# Editing a minibinder against methyltransferase H

The surface this binder covers is a patch of helices and loops with an oily middle of aromatic and aliphatic side chains, bordered by glutamates and arginines. It belongs to ribosomal RNA large subunit methyltransferase H from Chloroflexota.

Target sequence: MAKLSGQITVTAVGKIKAKHWRAAQDEYLKRLSRYTTIKLVEVKDVVGRGRPDEAAMAQEGETLLKASANVRRRIALTPTGKLLGSETFARFVQKEVEAYGRIAFLIGGPLGFSPDVLDQCPVQISLSPLTFTHELARVILLEQLYRAATIVAGEKYHK

Starting binder, 63 residues in three helices: MSEERLKEIEERLKELEKKVEGEWDSEAIEKFAEALKPAKSPEDVIEAIADVIEEEIEKEKNQ

In silico complex, binder last:
């Protein structure tokens, strides 16, 4: 019945500032908790704080990898990653949880991911060819994960 | 979906996000979630999000 019984972590750079996106984030986390162990880990955004861009990307990357160190599979959200429809995404998530137990979706900062992070992410997916704010990307990922959970459970949310 | 349509949606979202001021209550979040149920792809989700934001902005203006 609950076929997403492993752990899914969303590891993302930055805090959500927009109140409506924060409310949406919290609601989907609540809904997801009925289907899987879902965790949100926010890491500090250091871009644009007086550092060269390369150094900022490297620091964000180190922090992202540390915050996701306990997982067996990292999945990067990138604009150039594989674009999946909701049914395909649900089966992908199901297979990843079944194979690895603890997985993480990584959402980078405004400059994207350092090469070190990408080397540690065997799978890259895209939510859309569109450029999103990192806040919106996070909300969309959480909604799609909830949709995936309902598809796997055979529930009628996805229709 | 054409490149022009995607760019149009992106611009719409950027303008709408600037206009949202309030925190959404549970009713607004439930409406947001219900509006997304028919969506079949990430692109459909994005357009549905823009529609909900626009509706909520209009609701705020009428209060």
């Amino acid at each position: 019945m609950a076929k997403l019984s492993g752990q899914i972590t969303v590891t993302a750079v930055g805090k959500i500032k927009a109140k409506h996106w924060r409310a949406a984030q919290d609601e989907y986390l609540k809904r997801l908790s009925r289907y899987t162990t879902i965790k949100l880990v926010e890491v500090k955004d250091v871009v644009g704080r007086g550092r060269p861009d390369e150094a900022a990307m490297a620091q964000e990357g180190e922090t992202l990898l540390k915050a996701s160190a306990n997982v067996r599979r990292r999945i990067a959200l990138t604009p150039t990653g594989k674009l999946l429809g909701s049914e395909t995404f649900a089966r992908f998530v199901q297979k990843e949880v079944e194979a690895y137990g603890r997985i993480a979706f990584l959402i980078g900062g405004p400059l994207g991911f350092s090469p070190d992070v990408l080397d540690q992410c065997p799978v890259q997916i895209s939510l859309s060819p569109l450029t999103f704010t990192h806040e919106l990307a996070r909300v969309i990922l959480l909604e799609q994960l909830y949709r995936a959970a309902t598809i796997v459970a055979g529930e009628k949310y996805h229709k | 979906m054409s490149e022009e349509r995607l760019k149009e949606i992106e611009e719409r979202l950027k303008e709408l996000e600037k206009k949202v001021e309030g925190e959404w209550d549970s009713e607004a979040i439930e409406k947001f979630a219900e509006a997304l149920k028919p969506a079949k792809s990430p692109e459909d989700v994005i357009e549905a999000i823009a529609d909900v934001i626009e509706e909520e902005i209009e609701k705020e203006k009428n209060q």

Every structure and binding change here is computed by a prediction model, and none is measured. Each design edits the baseline, meaning the best binder so far.

## Design 1: Ala33→Ile and Val45→Arg

Binder Ala33, in the second helix, rests on target Tyr28. Val45, in the third, only grazes target Ile140, Glu143, Gln144 and Arg147. I'd call this pair a big winner for predicted binding, and it becomes the baseline.

Ile33 spreads across target Glu27, Tyr28 and Arg31, while Arg45 forms a salt bridge with target Glu143 and lies against Gln144. Both larger side chains plausibly fill unused space, though neither can be credited alone.

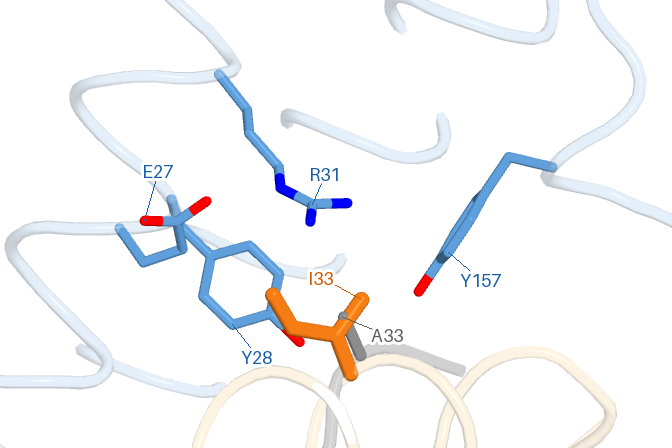
Ala33→Ile, with the old side chain gray, the new one orange, and target Glu27, Tyr28, Arg31 and Tyr157 blue. Dashes in these pictures mark polar contacts in a single prediction; the description keeps to bonds found in a majority of the models.

## Design 2: Glu17→Ser and Pro42→Ile

In the binder's first helix, Glu17 hydrogen-bonds to target Trp21; in its third, Pro42 touches target Pro129. Introducing these edits is predicted to leave binding about the same, so the baseline stays.

Ser17 hydrogen-bonds to target His20 and Trp21, and Ile42 reaches target Ser128, Phe132 and Ile140. Binder Trp24, Ile29 and Ile49 lose some packing, which may cancel the gains.

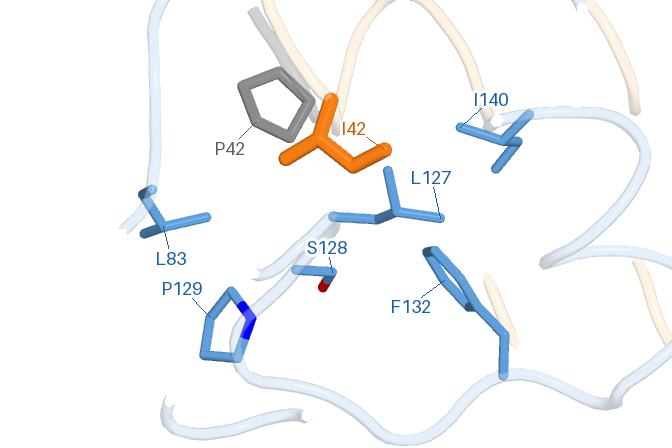
Pro42→Ile among target Ser128, Pro129, Phe132 and Ile140.

## Design 3: Glu10→Leu and Arg45→Ser

Binder Glu10, in the first helix, brushes target Leu130 and Thr131, while Arg45 pairs with target Glu143. For the modelled complex, this is a strongly affinity-reducing change.

Leu10 settles against target Leu130 and Phe132, but Ser45 hardly reaches the target. The new oily contact probably cannot make up for the missing arginine.

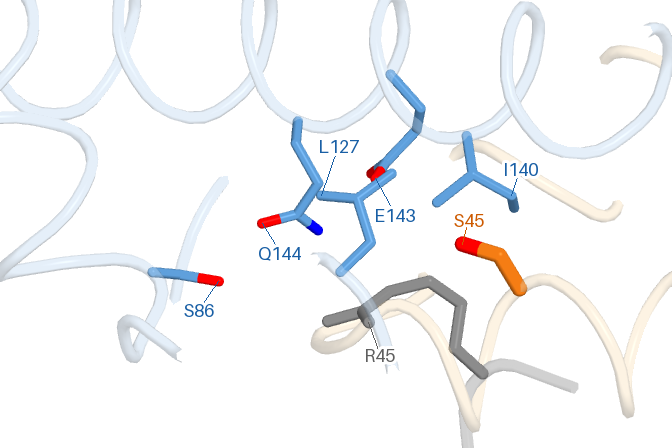
Arg45→Ser near target Ile140, Glu143 and Gln144.

## Design 4: Glu10→Leu, Glu17→Ser and Ile46→Leu

Binder Glu10 skims target Leu130 and Thr131, Glu17 bonds to target Trp21, and third-helix Ile46 sits on target Leu130 and Phe132. Against the baseline, this design loses heavily on predicted affinity.

The model cannot place the binder reliably, so there are no new contacts to read. Leucine branches differently from isoleucine and might fit poorly at 46, but the other edits are suspects too.

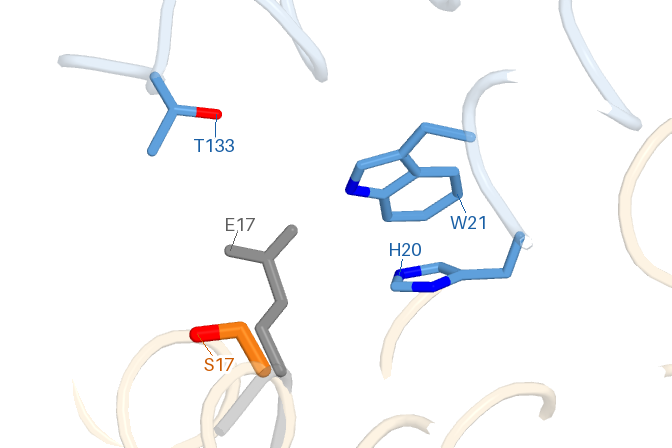
Glu17→Ser, laid onto the baseline's pose, with target His20, Trp21 and Thr133.

## Design 5: Val20→Ala and Phe32→Ala

The binder's loop residue Val20 leans on target His20, and second-helix Phe32 nestles among target Trp21, Ala24, Tyr28 and Val139. So here's the deal: this design is predicted to bind far worse.

No dependable pose emerges. Alanine cannot fill the space of a phenyl ring, so lost hydrophobic packing is a likely cause.

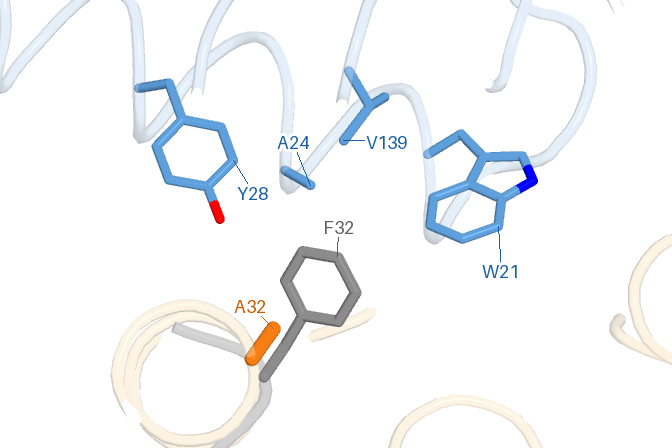
Phe32→Ala among target Trp21, Ala24, Tyr28 and Val139.

## Design 6: Glu17→Ile and Pro42→Ser

Binder Glu17 hydrogen-bonds to target Trp21, and Pro42 meets target Pro129. The computed binding call is much weaker than the baseline.

The binder's placement is uncertain. Serine keeps a hydrogen bond at 17 in design 2, which isoleucine's side chain cannot do, and that may matter alongside the more polar residue at 42.

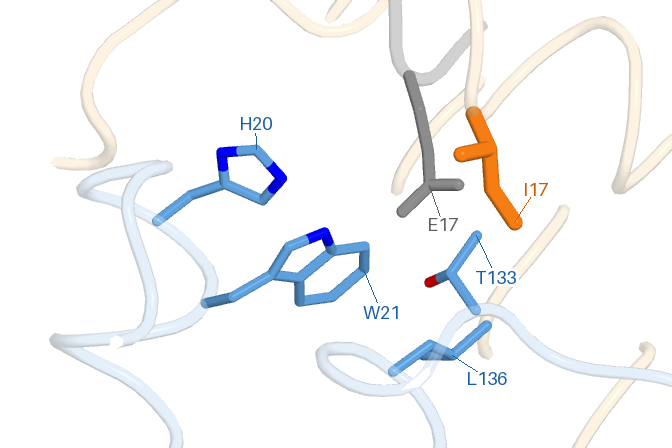
Glu17→Ile beside target His20, Trp21, Thr133 and Leu136.

## Design 7: Ala39→Pro and Arg45→Val

Ala39, in the binder's second loop, lightly touches target Arg147, and Arg45 engages target Glu143 and Gln144. I'd call this pair a big loser for predicted binding.

The model finds no convincing arrangement. Returning to valine gives up arginine's reach and charge, and proline may also strain the loop.

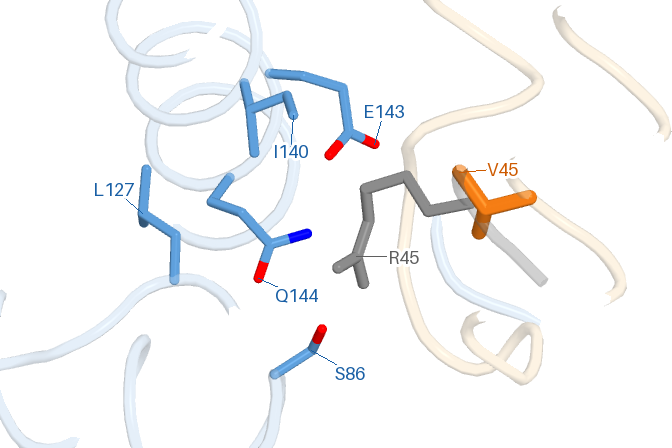
Arg45→Val, overlaid on the baseline's pose, near target Ile140, Glu143 and Gln144.

## Design 8: Glu3→Leu, Lys7→Arg and Trp24→Phe

Glu3 and Lys7, early in the binder's first helix, have no steady target contact, while loop residue Trp24 lies against target His20 and Trp21. Introducing these edits is expected to lower binding sharply.

Phe24 keeps target His20 but loses Trp21, and binder Glu30 comes close to the like-charged target Glu27. The smaller ring is a plausible cause, though it is not tested alone.

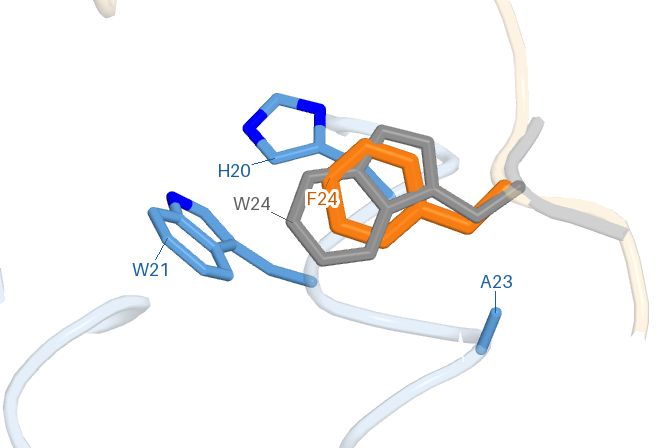
Trp24→Phe beside target His20, Trp21 and Ala23.

## Design 9: Gly22→Leu and Ile46→Ala

The binder's loop residue Gly22 grazes target Lys19 and His20, and Ile46 covers target Leu130 and Phe132. On predicted affinity, this design loses to the baseline by a wide margin.

With no trustworthy pose, I can only infer that alanine leaves an oily patch uncovered, or that the loop needs glycine's flexibility.

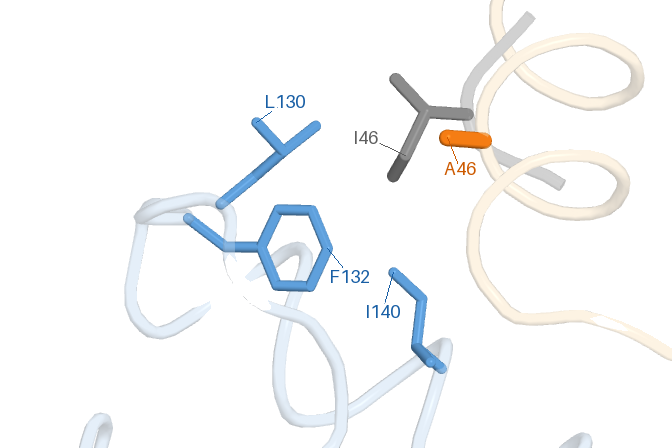
Ile46→Ala, laid onto the baseline's pose, with target Leu130, Phe132 and Ile140.

## Design 10: Glu10→Gln and Trp24→Phe

Binder Glu10 sits at the edge of target Leu130 and Thr131, and Trp24 contacts target His20 and Trp21. Here's the deal with this pair: modelled binding is far worse.

The complex is too uncertain to inspect. Sharing Trp24→Phe with design 8 adds to the suspicion that the larger ring matters.

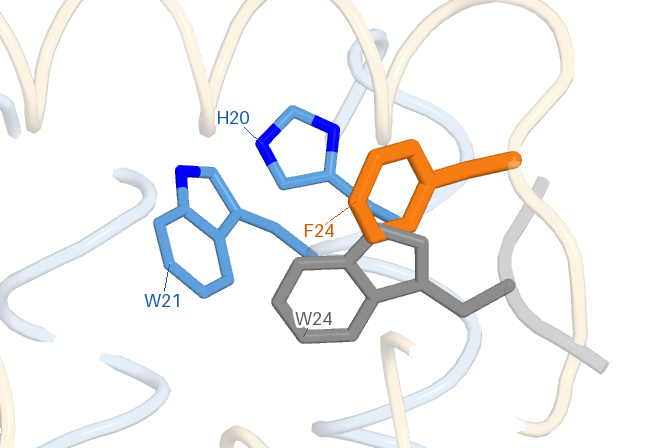
Trp24→Phe, overlaid on the baseline's pose, with target His20 and Trp21.

## Design 11: Leu13→Thr, Gly22→His and Trp24→Thr

Leu13, in the binder's first helix, touches target Leu136. Binder Gly22 skims target Lys19 and His20, and Trp24 rests on His20 and Trp21. The call on predicted binding is greatly weakened.

The model settles on no clear pose. Both threonines shrink hydrophobic side chains, which probably erodes packing.

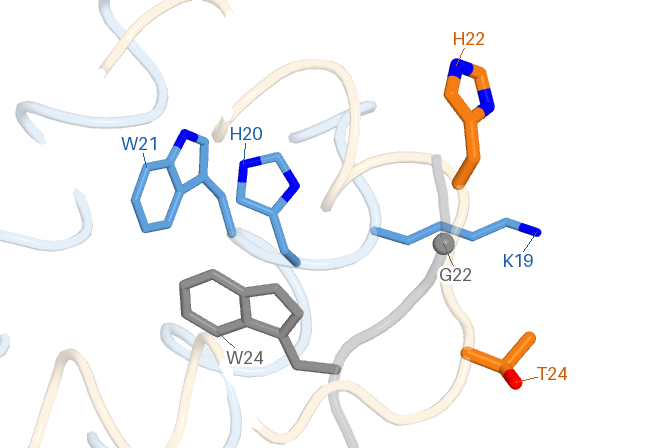
Trp24→Thr and Gly22→His, laid onto the baseline's pose, near target Lys19, His20 and Trp21.

## Design 12: Ile33→Leu, Lys37→Leu and Arg45→Ala

Binder Ile33 spans target Glu27, Tyr28 and Arg31. Second-helix Lys37 lies on target Tyr157 and hydrogen-bonds through its backbone to target Arg147, while Arg45 pairs with target Glu143. I'd call this trio a heavy loser for predicted binding.

New contacts cannot be assigned with confidence. Both residues gained in design 1 are replaced, which may be explanation enough.

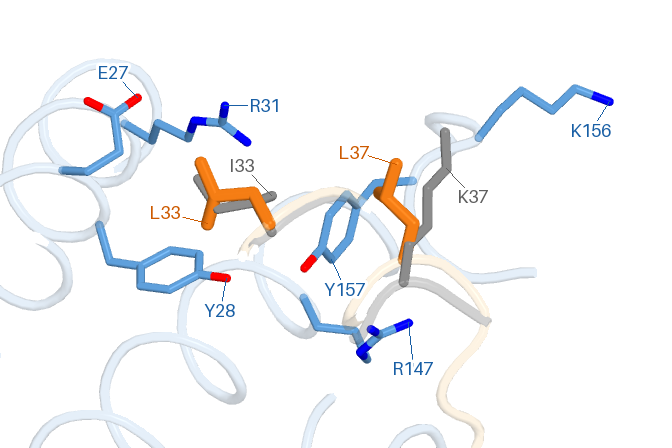
Ile33→Leu and Lys37→Leu with target Tyr28, Arg31, Arg147 and Tyr157.

## Design 13: Gly22→Asp and Ala39→Val

These binder loop residues make only glancing contact, Gly22 with target Lys19 and His20, and Ala39 with target Arg147. Introducing the edits is predicted to lower binding greatly.

The pose is unresolved, and such faint original contacts do not explain the drop. The loops may need small residues to hold their shape.

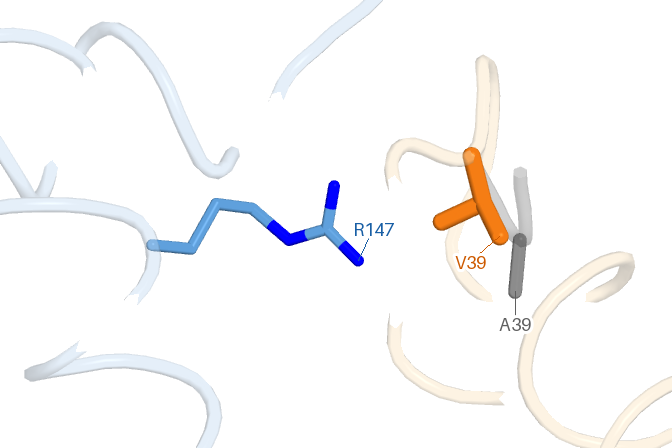
Ala39→Val, overlaid on the baseline's pose, beside target Arg147.

## Design 14: Leu6→Glu, Trp24→Phe and Pro42→Ile

Leu6, in the binder's first helix, sits against target Pro129 and Leu130. Binder Trp24 meets target His20 and Trp21, and Pro42 touches Pro129. In the computed complex, these edits are strongly affinity-reducing.

No reliable placement results. Pro42→Ile appears tolerated in design 2, so suspicion falls more on Phe24 or the acid at 6.

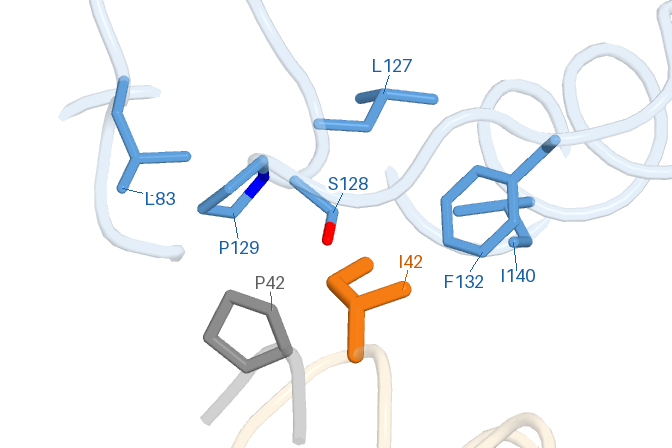
Pro42→Ile near target Leu127, Ser128, Pro129 and Phe132.

## Design 15: Phe32→Trp, Arg45→Gln and Ile53→Val

Binder Phe32 fits among target Trp21, Ala24, Tyr28 and Val139, Arg45 bridges to target Glu143, and third-helix Ile53 touches target Trp21. Against the baseline, this design loses badly on predicted affinity.

The model gives no firm pose. Tryptophan may crowd the site, glutamine lacks arginine's charge, and valine may fall short, but these effects cannot be separated.

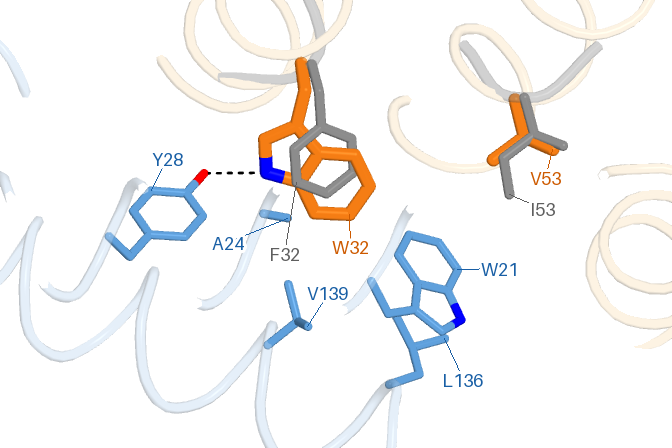
Phe32→Trp and Ile53→Val with target Trp21, Ala24, Tyr28 and Val139.

## Design 16: Leu6→Lys, Lys37→Arg and Lys40→Thr

Binder Leu6 contacts target Pro129 and Leu130, Lys37 engages target Arg147 and Tyr157, and loop residue Lys40 brushes target Lys159. So here's the deal: this design is predicted to bind better, and all three edits join the baseline.

Lys6 and Arg37 keep their predecessors' contacts, and Thr40 rests on target His158. Binder Glu10 gains a hydrogen bond to the backbone of target Thr131, and binder Glu43 now touches target Pro129. The benefit may come from this snugger seating overall.

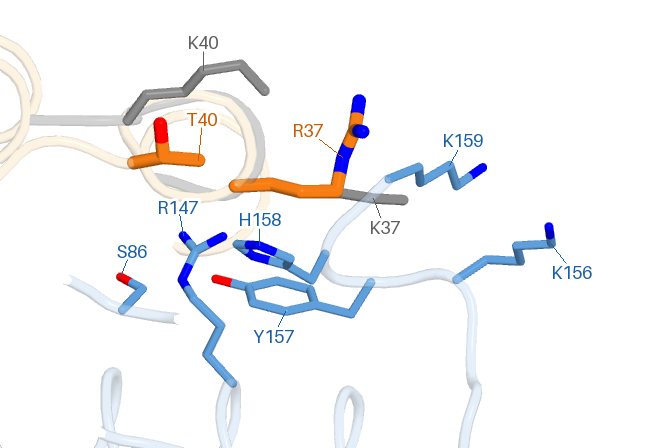
Lys37→Arg and Lys40→Thr near target Arg147, Tyr157, His158 and Lys159.

## Design 17: Pro38→Lys and Thr40→Glu

Pro38, ending the binder's second helix, has no steady target contact, while Thr40 touches target His158. The computed binding call is improved, and this becomes the baseline.

Neither new residue holds a steady contact. Binder Arg45 even loses its salt bridge to target Glu143 and a hydrogen bond to target Ser86, and binder Glu30 approaches the like-charged target Glu27. The contacts do not explain the gain; perhaps replacing proline relaxes the helix end.

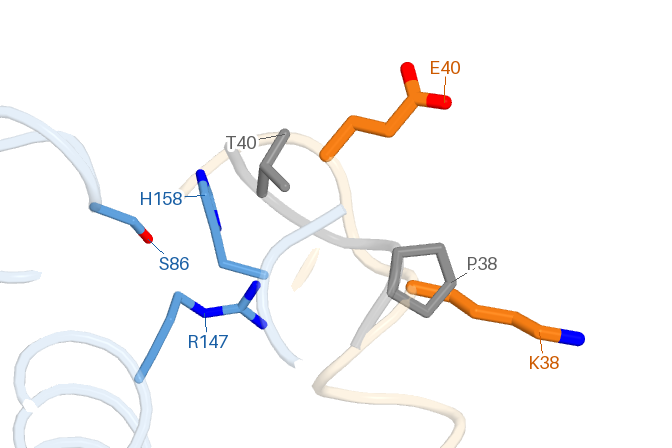
Thr40→Glu and Pro38→Lys with target Ser86, Arg147 and His158.

## Design 18: Arg37→Gly and Pro42→Ile

Binder Arg37 lies on target Tyr157 with its backbone bonded to target Arg147, and Pro42 now touches target Leu83. I'd call this pair a big loser for predicted binding.

Gly37 keeps the backbone bond but loses Tyr157, and Ile42 meets target Leu127, Ser128 and Gln144. The binder shifts, gaining some contacts while its Trp24 and Ile29 lose packing. Given design 2, glycine seems the likelier cause.

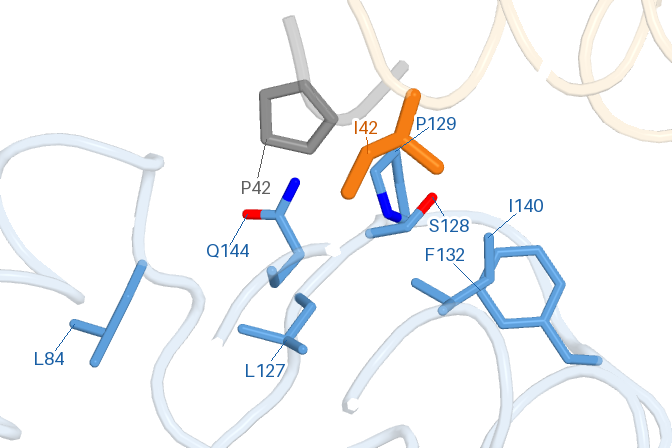
Pro42→Ile among target Leu127, Ser128, Pro129 and Gln144.

## Design 19: Ile33→Phe, Arg37→Tyr and Ile53→Phe

Binder Ile33 covers target Glu27, Tyr28 and Arg31, Arg37 engages target Arg147 and Tyr157, and Ile53 meets target Trp21. Introducing these aromatics is expected to lower binding steeply.

The binder has no dependable position. Bulky, rigid rings may not fit where the slimmer side chains do.

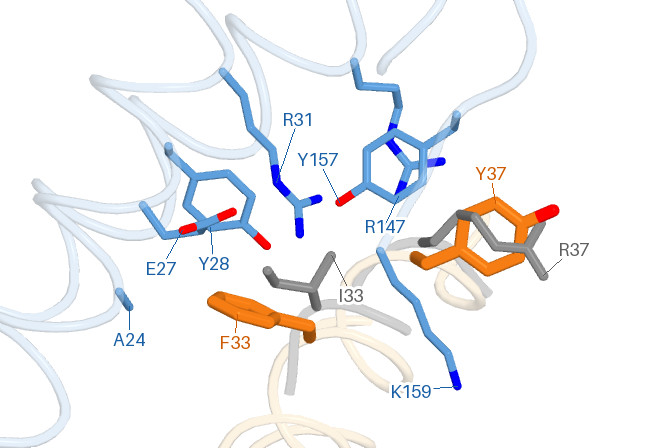
Ile33→Phe and Arg37→Tyr with target Tyr28, Arg31, Arg147 and Tyr157.

## The final binder

Design 17 is the overall best, with a confidently modelled interface and far better predicted binding than the start. It carries Leu6→Lys, Ala33→Ile, Lys37→Arg, Pro38→Lys, Lys40→Glu and Val45→Arg.

Final sequence: MSEERKKEIEERLKELEKKVEGEWDSEAIEKFIEALRKAESPEDRIEAIADVIEEEIEKEKNQ

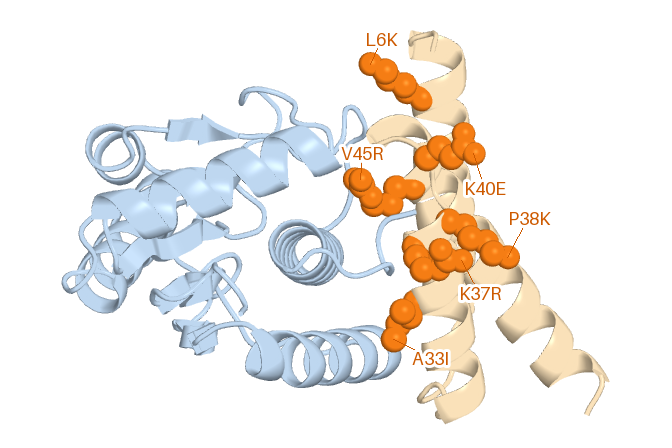
The whole final complex, with the target pale blue, the binder pale orange, and side chains that differ from the start as orange spheres.

## What this target wants

The predictions favor close hydrophobic cover of target Trp21 and Tyr28, supplied by binder Trp24, Phe32, Ile33, Ile49 and Ile53, with a hydrogen-bonding side chain at 17. Binder Ile46 does a similar job over target Leu130 and Phe132.

At the polar border, they favor long, positive side chains. Lysine or arginine at binder 37 lies on target Tyr157 while its backbone bonds to target Arg147. Every design that replaces binder Arg45 fares far worse, yet its salt bridge seems dispensable: in the final model it bonds to the backbone of target Leu127 and rests against Ile140 and Gln144, so reach may matter most.

The predictions discourage shrinking the hydrophobic anchors, putting larger rings at binder 32, 33 or 53, and replacing the binder's small loop residues Gly22 and Ala39. Because every design combines edits, each of these single-position preferences remains an inference.